User: The target is the core-binding (CB) domain-containing protein from Oscillospiraceae.
Target sequence: MEELFKEWLANHTTLSANSVYKYSRAIVSISNDMISEKVLSASLYTITSSGDLTPLIKEIYSNASFMQKDKRGNKMYSNALNHYYDFLKER
Starting antibody Fv, heavy chain then light chain, each numbered sequentially from 1: VH: EVKLVESGGGLVKLGGSLKLSCAASGFTFSDSAMSWVRQTPEKRLELVAAINYDGSKTYYPDTVKGLFTISRDNAKNTLYLQMSRLKSEDTALYYCTRSDIDDDDPSMPGYWGQGTSVTVSS VL: DIVLTQSTSSLSASLGDRVTITCRASQDILISLSWYQQRPDGTVKLLIYYVDELYSGVPSRFSGSGSGTDYSLTITNLEQEDIATYFCQQRNSYGLFTFGGGTKLEIK

Computed backbone of the complex, before any changes:
Amino acid sequence: MEELFKEWLANHTTLSANSVYKYSRAIVSISNDMISEKVLSASLYTITSSGDLTPLIKEIYSNASFMQKDKRGNKMYSNALNHYYDFLKER
Amino acid sequence: EVKLVESGGGLVKLGGSLKLSCAASGFTFSDSAMSWVRQTPEKRLELVAAINYDGSKTYYPDTVKGLFTISRDNAKNTLYLQMSRLKSEDTALYYCTRSDIDDDDPSMPGYWGQGTSVTVSS
Amino acid sequence: DIVLTQSTSSLSASLGDRVTITCRASQDILISLSWYQQRPDGTVKLLIYYVDELYSGVPSRFSGSGSGTDYSLTITNLEQEDIATYFCQQRNSYGLFTFGGGTKLEIK
Repeated sequence: MEELFKEWLANHTTLSANSVYKYSRAIVSISNDMISEKVLSASLYTITSSGDLTPLIKEIYSNASFMQKDKRGNKMYSNALNHYYDFLKER
Repeated sequence: EVKLVESGGGLVKLGGSLKLSCAASGFTFSDSAMSWVRQTPEKRLELVAAINYDGSKTYYPDTVKGLFTISRDNAKNTLYLQMSRLKSEDTALYYCTRSDIDDDDPSMPGYWGQGTSVTVSS
Repeated sequence: DIVLTQSTSSLSASLGDRVTITCRASQDILISLSWYQQRPDGTVKLLIYYVDELYSGVPSRFSGSGSGTDYSLTITNLEQEDIATYFCQQRNSYGLFTFGGGTKLEIK
């Protein structure tokens, strides 16, 4: 899913190549952190529908460690989730 | 100080054409995504067109796709909107906007000009 | 397309009051919600982006909250300069964005 997401970001969004890389890798970082926190059982890149992603995002936003990291990163991680959500809606 | 000054508005006949300009200063224009946003007589705000920093990508809502063209001249620090086949619904105050939060994302216009008025008459 | 509804089109309050302006989206928009102020002279300013991030130079008496489909702008300690129309705005990954219909705030 990561390569498909990168291709979609490059072709359908305003984002620069650097931002495409940044957001695609942010999903990996979120996944690793949330697996470690027992919020997720597998990478977010295993989620293939926006309907399945929505409840996971809500759970991620309830996690204090995520919210703190996201705030420090100027909401970069939340934006990555937003883009991934839009990507899954397109499929 | 960031300044965006729109010009080129006026009275135009139904079906006519008009080209708006926005002179930008006080920032590195070629680093910023830009957009045109209009306010209708009913006071509604509507995206008209958006463009990335180098003009390689442009975005239009369906209401104006094929009718309006956004462009930029980074050497002259100027944003443009070419409007064609104007309808009464295009009567509005047209704002030039700059994105402030993310340089390559036009969707969060942080700086707005004062607007230039377009009136389409029958 | 995503529709933003500001159910209150006009609101009156007194200086020093706390006011809350609401915005409802037709579907989940996650953090893609911003608030804009348009003063009576037509000047438009970004107030809040990413739901709750205060734009540079905006007073701390402004705050945003919400998730899913329901979002709010709160103004505390209302001041005369806060006479304005407030618009919510959503965006998507395609560089497109839409606005709510606006809520006009007047001071008694």
Both the structures and the shifts in binding discussed here are computed, from a model that scores predicted interfaces; none of it is measured. The first step is heavy p.Tyr53Leu/light p.Asp28Glu/light p.Leu30Ile/light p.Tyr94Asn, touching CDR-H2, CDR-L1 and CDR-L3. What happens?

Expert: Predicted affinity rises, and this variant becomes the incumbent. Light Asp28 only grazes target Lys58, whereas Glu28 forms a salt bridge with it, probably because the longer acidic side chain reaches further. Light Ile30 still packs against target Ile57 and Tyr85, adding Thr54 and giving up Asn82. Light Tyr94 loses its packing on Trp8, His12 and Glu90, and Asn94 only brushes His12. Heavy residue 53 has no steady contact either way. The whole pose also shifts, so the gain can't be assigned to one substitution.

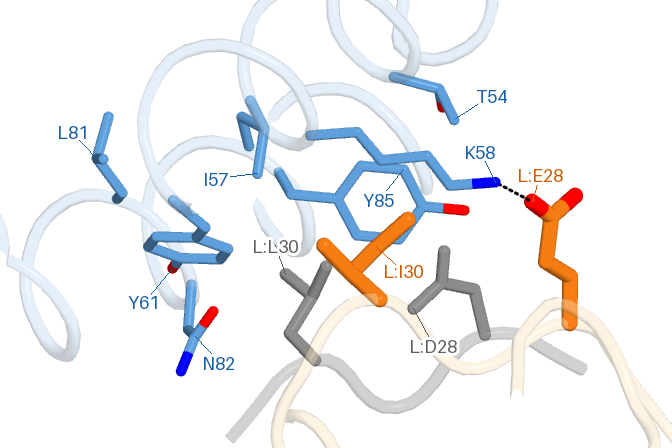
Light p.Leu30Ile and p.Asp28Glu near target Ile57, Lys58 and Tyr85, with the old side chains gray, the new ones orange and the target's residues blue. Throughout, dashed lines are the polar contacts of just the one model drawn; the discussion ignores those that don't recur across predictions.

User: Next, a single substitution in CDR-L3: light p.Arg91Leu. How does it fare?

Expert: Predicted affinity falls sharply, so the incumbent stays. Arg91 makes a salt bridge with target Asp86. Leucine has no charge to offer that aspartate, which is a likely reason for the drop. The model finds no trustworthy placement for the variant, so its new contacts can't be read. Since nothing else changes, the loss does belong to position 91.

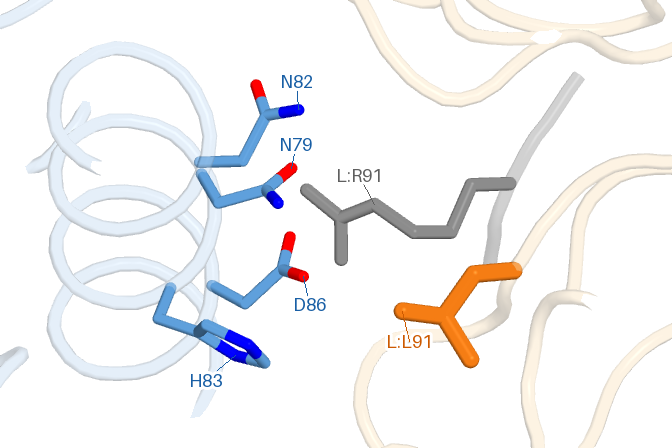
Light p.Arg91Leu beside target Asn79, Asn82, His83 and Asp86.

User: What about heavy p.Asn52Ile/light p.Tyr49Glu/light p.Tyr50Arg, in CDR-H2, the light framework and CDR-L2?

Expert: The predicted effect is strongly negative, and the incumbent is kept. Before the change, the heavy Asn52 side chain hydrogen-bonds to the backbone of target Thr14, light Tyr49 packs on Lys75, and light Tyr50 packs on Lys75 and Ser78 while hydrogen-bonding to Ser78. Arg50 would put a positive charge near the positive Lys75, a plausible source of repulsion. The variant's pose is too uncertain to show what replaces the old contacts, and the three substitutions can't be separated.

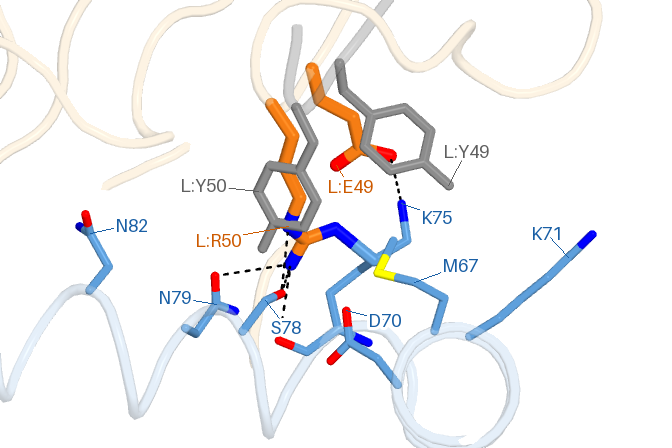
Light p.Tyr50Arg and p.Tyr49Glu near target Lys71, Lys75, Ser78 and Asn79.

User: Now heavy p.Asp102Asn/light p.Ile30Ser, one in CDR-H3 and one in CDR-L1. Which way does it go?

Expert: Predicted affinity falls, though less steeply than in the previous step, and the incumbent stands. Heavy Asp102 has a salt bridge with target Lys22, contacts with Tyr23 and Met76, and a backbone bond to Asn74; Asn102 only grazes Tyr23 and Asn74. Light Ile30 packs on Thr54, Ile57 and Tyr85, but Ser30 keeps only Tyr85. The likely cost is lost charge at one site, lost greasy surface at the other, or both. New hydrogen bonds from light Glu28, Tyr50 and Arg91 don't make up for it.

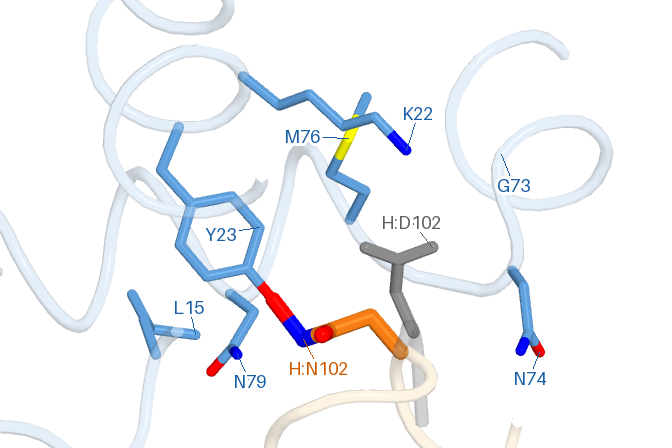
Heavy p.Asp102Asn near target Lys22, Tyr23, Asn74 and Met76.

User: Then heavy p.Asp104Lys/heavy p.Asp105Leu/light p.Ser32Gly/light p.Tyr49Arg, covering CDR-H3, CDR-L1 and the light framework?

Expert: This is a large predicted loss, and the incumbent remains. Heavy Asp104 hydrogen-bonds through its side chain to target Ser16 and Ser19 and packs on Leu15 and Ser19. Heavy Asp105 bonds to Asn79 and His83, light Tyr49 packs on Lys75, and light Ser32 makes only slight contact with Asn82. Lysine, longer and oppositely charged, probably can't stand in for Asp104 in that small polar site. No reliable pose emerges, so the blame can't be divided among the four.

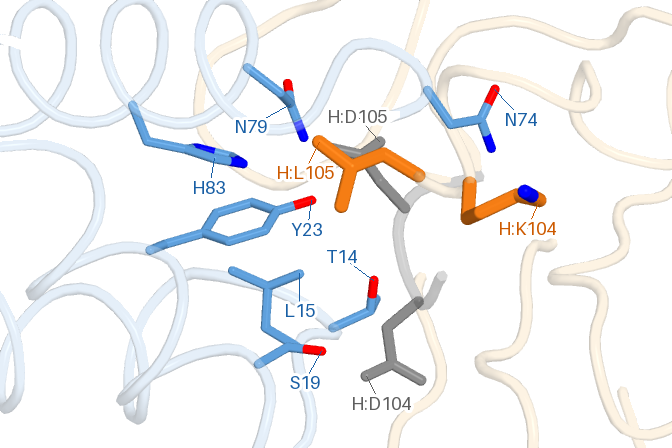
Heavy p.Asp104Lys and p.Asp105Leu, laid onto the earlier design's pose, near target Leu15, Ser19, Asn79 and His83.

User: And light p.Glu28Ala/light p.Tyr49Ala/light p.Glu53Leu/light p.Ser93Gly, all on the light chain?

Expert: Predicted affinity drops a long way, and the incumbent holds. Glu28 pairs with target Lys58 and Glu53 with Lys71, so this step removes two negative charges that face lysines, a probable cause of the loss. Also at stake are Tyr49's packing on Lys75, Glu53's on Met67, and Ser93's contacts with Asp86 and Glu90. The model doesn't settle on a dependable pose, and the step doesn't show which change matters most.

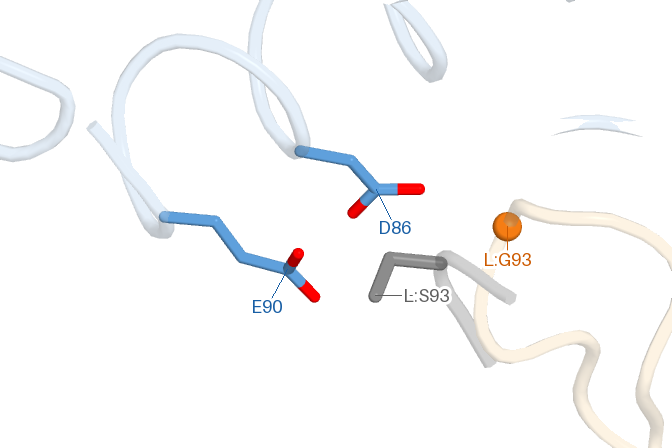
Light p.Ser93Gly beside target Asp86 and Glu90.

User: Next comes heavy p.Lys57Arg/heavy p.Asp103Ser/light p.Tyr50Phe, in CDR-H2, CDR-H3 and CDR-L2. What is the effect?

Expert: The predicted effect is positive, and this variant takes over as the incumbent. The contacts don't plainly explain why. Heavy Lys57 hydrogen-bonds to the backbone of target Ala10 and Leu15, while Arg57 only skims Ala10, Asn11 and Thr13. Heavy residue 103 has no steady contact before or after. Light Phe50 gives up Tyr50's bond to Ser78 but still packs on Lys75, now with Asn79 and a backbone hydrogen bond to Lys75. The pose moves too: heavy Tyr59 and Pro106 now pack on Thr14, while heavy Asn52, Asp100 and Ile101 lose contacts.

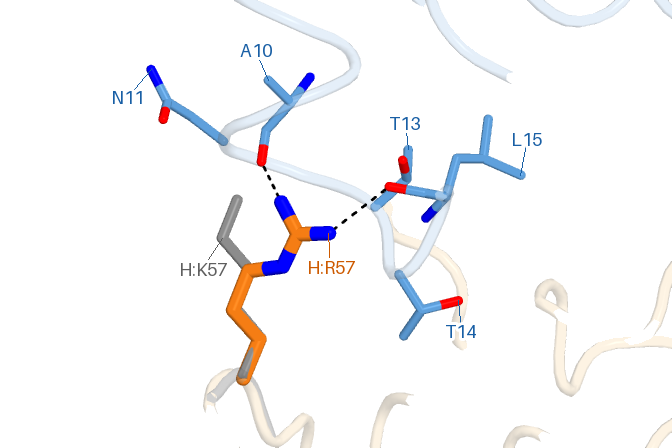
Heavy p.Lys57Arg near target Ala10, Asn11, Thr13 and Thr14, with the old binder laid onto the new pose.

User: What does heavy p.Pro109Ile, alone in CDR-H3, do?

Expert: Predicted affinity rises, and Ile109 is carried forward in the new incumbent. Neither proline nor isoleucine makes a steady contact with the target, so the contacts don't account for the gain. An indirect effect on the loop is possible, but that is only a guess.

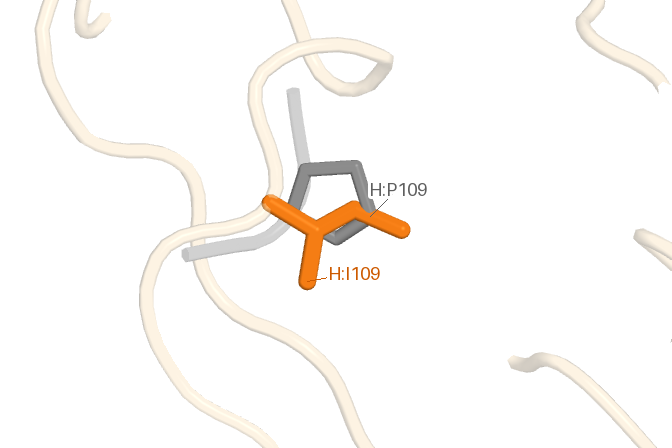
Heavy p.Pro109Ile, with no target residue close enough to be drawn.

User: Now two neighbours in CDR-L2: light p.Asp52Ser/light p.Glu53Ile?

Expert: Predicted affinity falls heavily, and the incumbent is unchanged. Asp52 has a salt bridge with target Lys75, and Glu53 has salt bridges with both Lys71 and Lys75. Ser52 keeps a hydrogen bond to Lys75, and Ile53 packs on Asn74 and Lys75, so contact persists but the negative charge is gone. That missing charge is the likeliest cause, though the pair isn't separated.

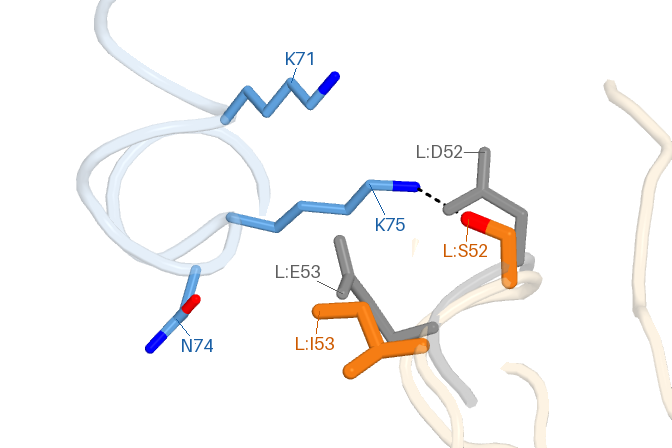
Light p.Glu53Ile and p.Asp52Ser near target Lys71, Asn74 and Lys75.

User: How about heavy p.Pro106Lys in CDR-H3, on its own?

Expert: The predicted effect is negative, plainly but not drastically, and the incumbent stays. Pro106 packs on target Thr14; Lys106 touches His12, Thr13 and Thr14 only lightly. A long, charged, flexible chain probably covers that spot less well than compact proline. Heavy Ala33 and Arg57 gain contacts with Thr14 and Asn11, but heavy Asp102 loses its bond to Asn79 and the light Ser32 backbone loses one to Asn82.

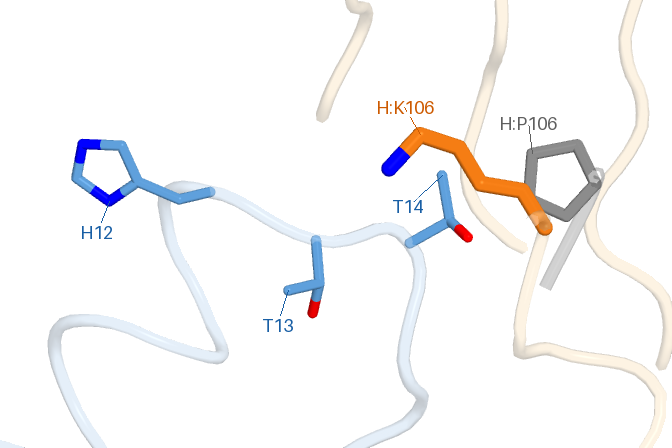
Heavy p.Pro106Lys near target His12, Thr13 and Thr14.

User: Then four light-chain substitutions: light p.Glu28Asp/light p.Ile30Leu/light p.Phe50Tyr/light p.Ser93Asn?

Expert: Predicted affinity falls sharply, and the incumbent is retained. The first three restore starting residues. Asp28 loses the salt bridge with target Lys58, probably because it is shorter than glutamate. Leu30 drops its packing on Ile57. By contrast, Tyr50 adds a hydrogen bond to Asn79, and Asn93 contacts Trp8, Thr13, His83 and Asp86, so extra contacts at those two positions don't rescue the design. The step can't say which change costs most.

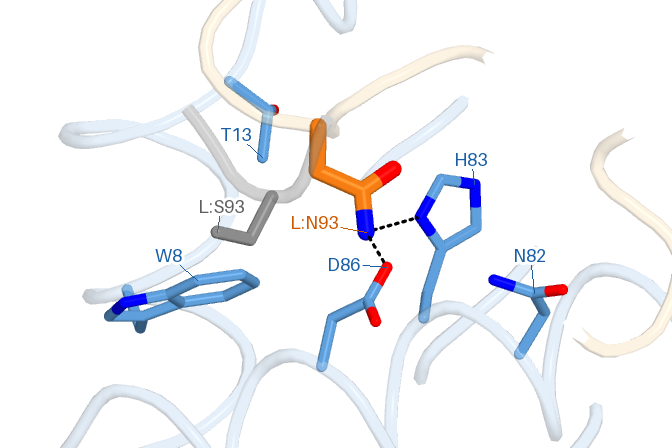
Light p.Ser93Asn near target Trp8, Thr13, His83 and Asp86, with the old binder laid onto the new pose.

User: What follows from heavy p.Arg57Tyr/light p.Glu28Lys/light p.Asp52Tyr, spread over CDR-H2, CDR-L1 and CDR-L2?

Expert: A steep predicted loss follows, leaving the incumbent in place. Light Glu28 and Asp52 hold salt bridges with target Lys58 and Lys75, and heavy Arg57 packs on Asn11 and bonds to its backbone. Lys28 would set positive against positive at Lys58, a likely penalty. The variant has no pose firm enough to read, and the three effects remain mixed.

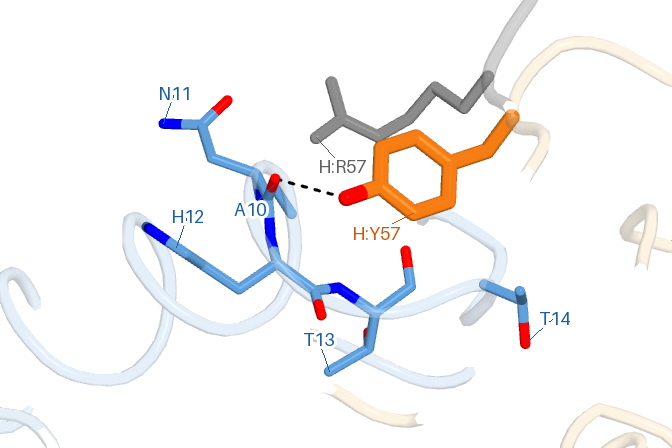
Heavy p.Arg57Tyr near target Asn11, His12, Thr13 and Thr14.

User: And heavy p.Ile101His/light p.Phe50Tyr, in CDR-H3 and CDR-L2?

Expert: The predicted effect is strongly negative, so the incumbent stays. Heavy Ile101 has no steady contact, and His101 merely grazes target Asn74. Light Tyr50 still packs on Lys75 but loses Phe50's packing on Asn79 and its backbone bond to Lys75. The added hydroxyl may sit less comfortably here than plain phenylalanine, though His101 could share the blame. Heavy Arg57 also trades its contacts with Asn11 for a bond to the Thr13 backbone.

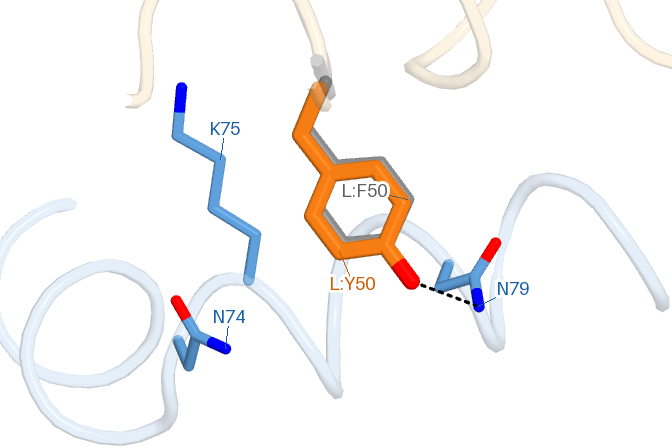
Light p.Phe50Tyr near target Asn74, Lys75 and Asn79.

User: Next, light p.Asn92Leu/light p.Leu96Phe, both in CDR-L3. Where does that lead?

Expert: Predicted affinity rises, and the pair enters the incumbent. Neither new side chain does much directly: residue 92 grazes target Asp86 before and after, and residue 96 has no steady contact. The change shows up next door, where light Ser93 now packs on Trp8 and His83 and bonds to His83, while losing its bond to Glu90. The greasier residues may help the loop settle, but that is an inference. Heavy Tyr59 loses its contacts with Thr13 and Thr14.

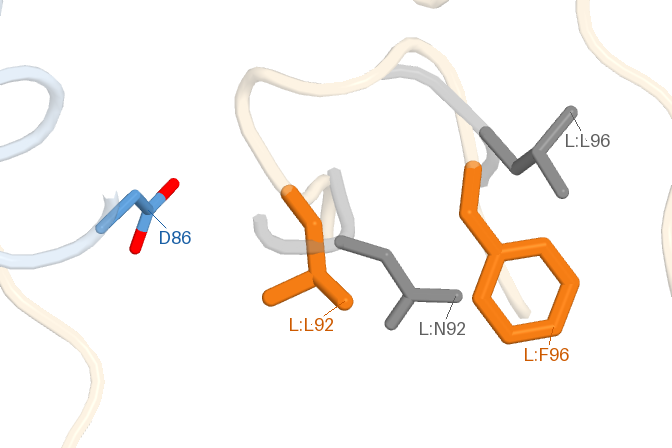
Light p.Asn92Leu and p.Leu96Phe, with target Asp86 nearby.

User: What of heavy p.Arg57Asn/heavy p.Asp104Ser/heavy p.Pro106Gln/light p.Ile30Asn, across CDR-H2, CDR-H3 and CDR-L1?

Expert: Predicted affinity falls far, and the incumbent stands. All four positions are in use: heavy Arg57 on target Asn11, heavy Asp104 on Thr14, Leu15, Ser16 and Ser19, heavy Pro106 on Thr14, and light Ile30 on Ile57, Asn82 and Tyr85. Polar Asn30 is probably a poor partner for greasy Ile57. With no dependable pose and four changes at once, the loss can't be apportioned.

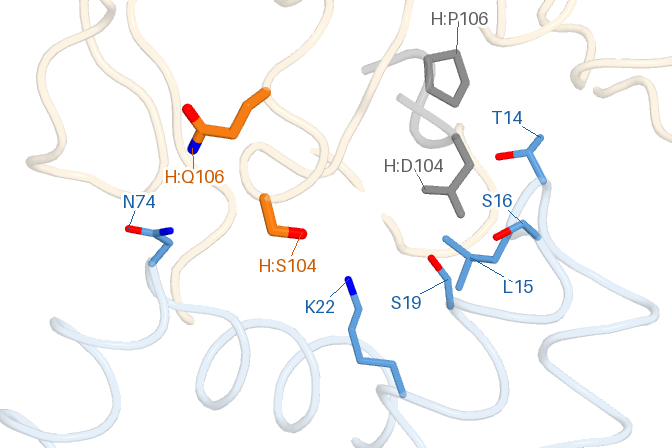
Heavy p.Asp104Ser and p.Pro106Gln, laid onto the earlier design's pose, near target Thr14, Leu15, Ser16 and Ser19.

User: Now heavy p.Asp102Glu/light p.Ile31Thr/light p.Leu92Ile, in CDR-H3, CDR-L1 and CDR-L3?

Expert: This brings a large predicted drop, and the incumbent remains. Heavy Glu102 actually gains hydrogen bonds to target Tyr23, Asn79 and His83. Light Ile31, however, packs on Lys75, Ser78, Asn79 and Asn82, while Thr31 makes only slight contacts. Threonine's smaller greasy surface is a reasonable suspect. Light Ser32 also loses its bonds to Asn82. Residue 92 changes little, and the three substitutions aren't isolated.

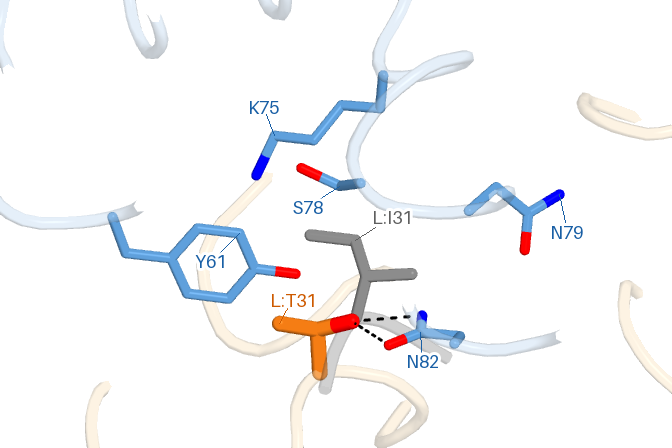
Light p.Ile31Thr near target Lys75, Ser78, Asn79 and Asn82.

User: How does light p.Gln27Trp/light p.Ile30Leu/light p.Ile31Gln, all in CDR-L1, turn out?

Expert: Predicted affinity falls sharply again, and the incumbent is kept. Trp27 packs on target Lys89 where Gln27 hydrogen-bonds to it. Leu30 keeps Ile57 and Tyr85 but loses Asn82 and a backbone bond to Tyr61. Gln31 only brushes Tyr61, giving up all of Ile31's packing, plausibly because a polar side chain suits that surface poorly. Heavy Asp104 also loses bonds to Thr14 and Ser16. The shares of the three can't be told apart.

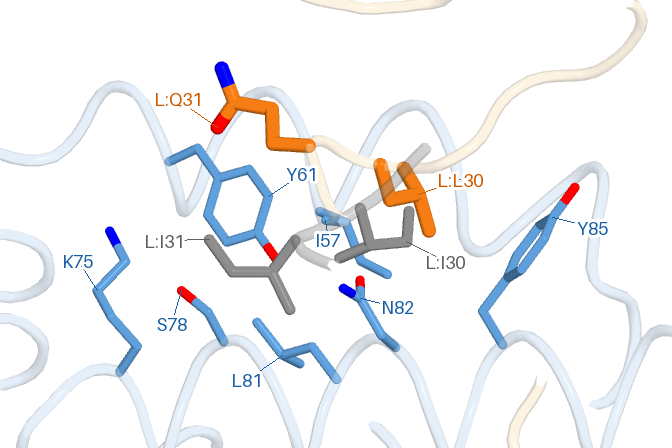
Light p.Ile30Leu and p.Ile31Gln near target Ile57, Tyr61, Asn79 and Asn82.

User: And heavy p.Arg57Tyr/light p.Arg91His, in CDR-H2 and CDR-L3?

Expert: The predicted effect is strongly negative, and the incumbent survives. Heavy Tyr57 leaves target Asn11 but packs on His12, Thr13 and Thr14 and bonds to the His12 backbone. Light Arg91 bonds to Asn79, whereas His91 has no steady contact, perhaps because it is shorter. Light Ile31 also loses contacts with Asn79 and Asn82. Position 91 looks the likelier culprit, but the pair leaves room for doubt.

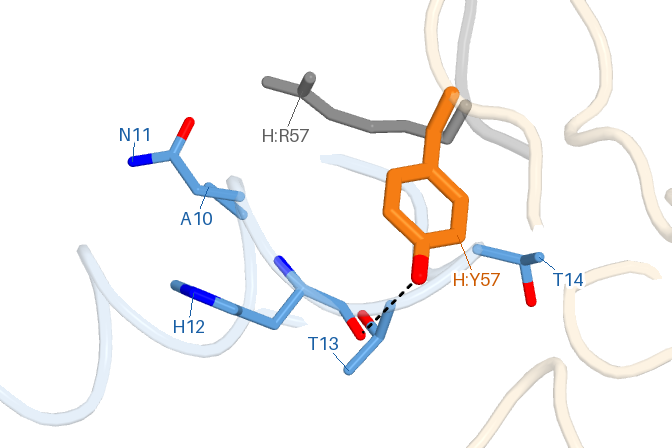
Heavy p.Arg57Tyr near target Asn11, His12, Thr13 and Thr14.

User: Which design is best overall, and what does this target want from a binder?

Expert: The best is the incumbent set by light p.Asn92Leu/light p.Leu96Phe, which also carries every earlier substitution that was kept. Its predicted affinity is far above that of the starting design.
Final design, heavy chain then light chain: VH: EVKLVESGGGLVKLGGSLKLSCAASGFTFSDSAMSWVRQTPEKRLELVAAINLDGSRTYYPDTVKGLFTISRDNAKNTLYLQMSRLKSEDTALYYCTRSDIDSDDPSMIGYWGQGTSVTVSS VL: DIVLTQSTSSLSASLGDRVTITCRASQEIIISLSWYQQRPDGTVKLLIYFVDELYSGVPSRFSGSGSGTDYSLTITNLEQEDIATYFCQQRLSNGFFTFGGGTKLEIK

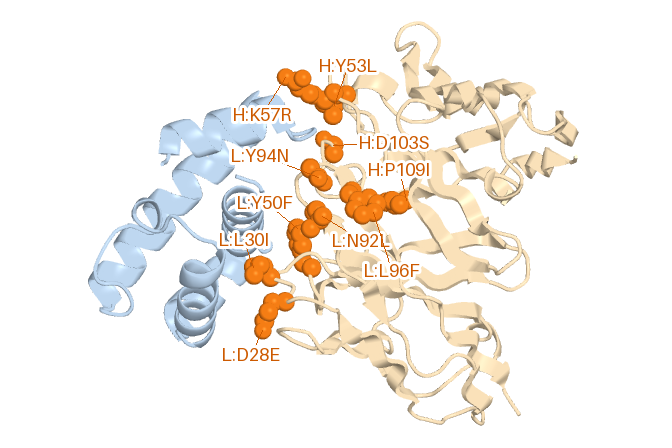
The whole final complex, target pale blue and binder pale orange, with side chains that differ from the start shown as orange spheres.

The predictions favor a light chain that answers the target's lysines with acid: Glu28 for Lys58, and Asp52 and Glu53 for Lys75. Every step that removes these charges loses, though always in company. Between them, positions 30 and 31 want greasy, branched side chains, and isoleucine serves at both; polar replacements lose in each combination tried. Position 50 favors an aromatic without a hydroxyl, again from mixed steps. Arg91 is the clearest light-chain requirement, since leucine alone costs a great deal.

On the heavy chain, Pro106 should stay compact against Thr14, as lysine alone is worse. Asp104 suits the small polar patch around Ser16 and Ser19, and both replacements fall within losing combinations. Arg57 is worth keeping, with less certainty. Ile109 helps without touching the target, a reminder that contacts don't explain everything.

What to avoid is positive charge facing Lys58 or Lys75, polar side chains at light 30 and 31, and the assumption that more contacts mean tighter binding: several variants gain hydrogen bonds and are still predicted to bind worse.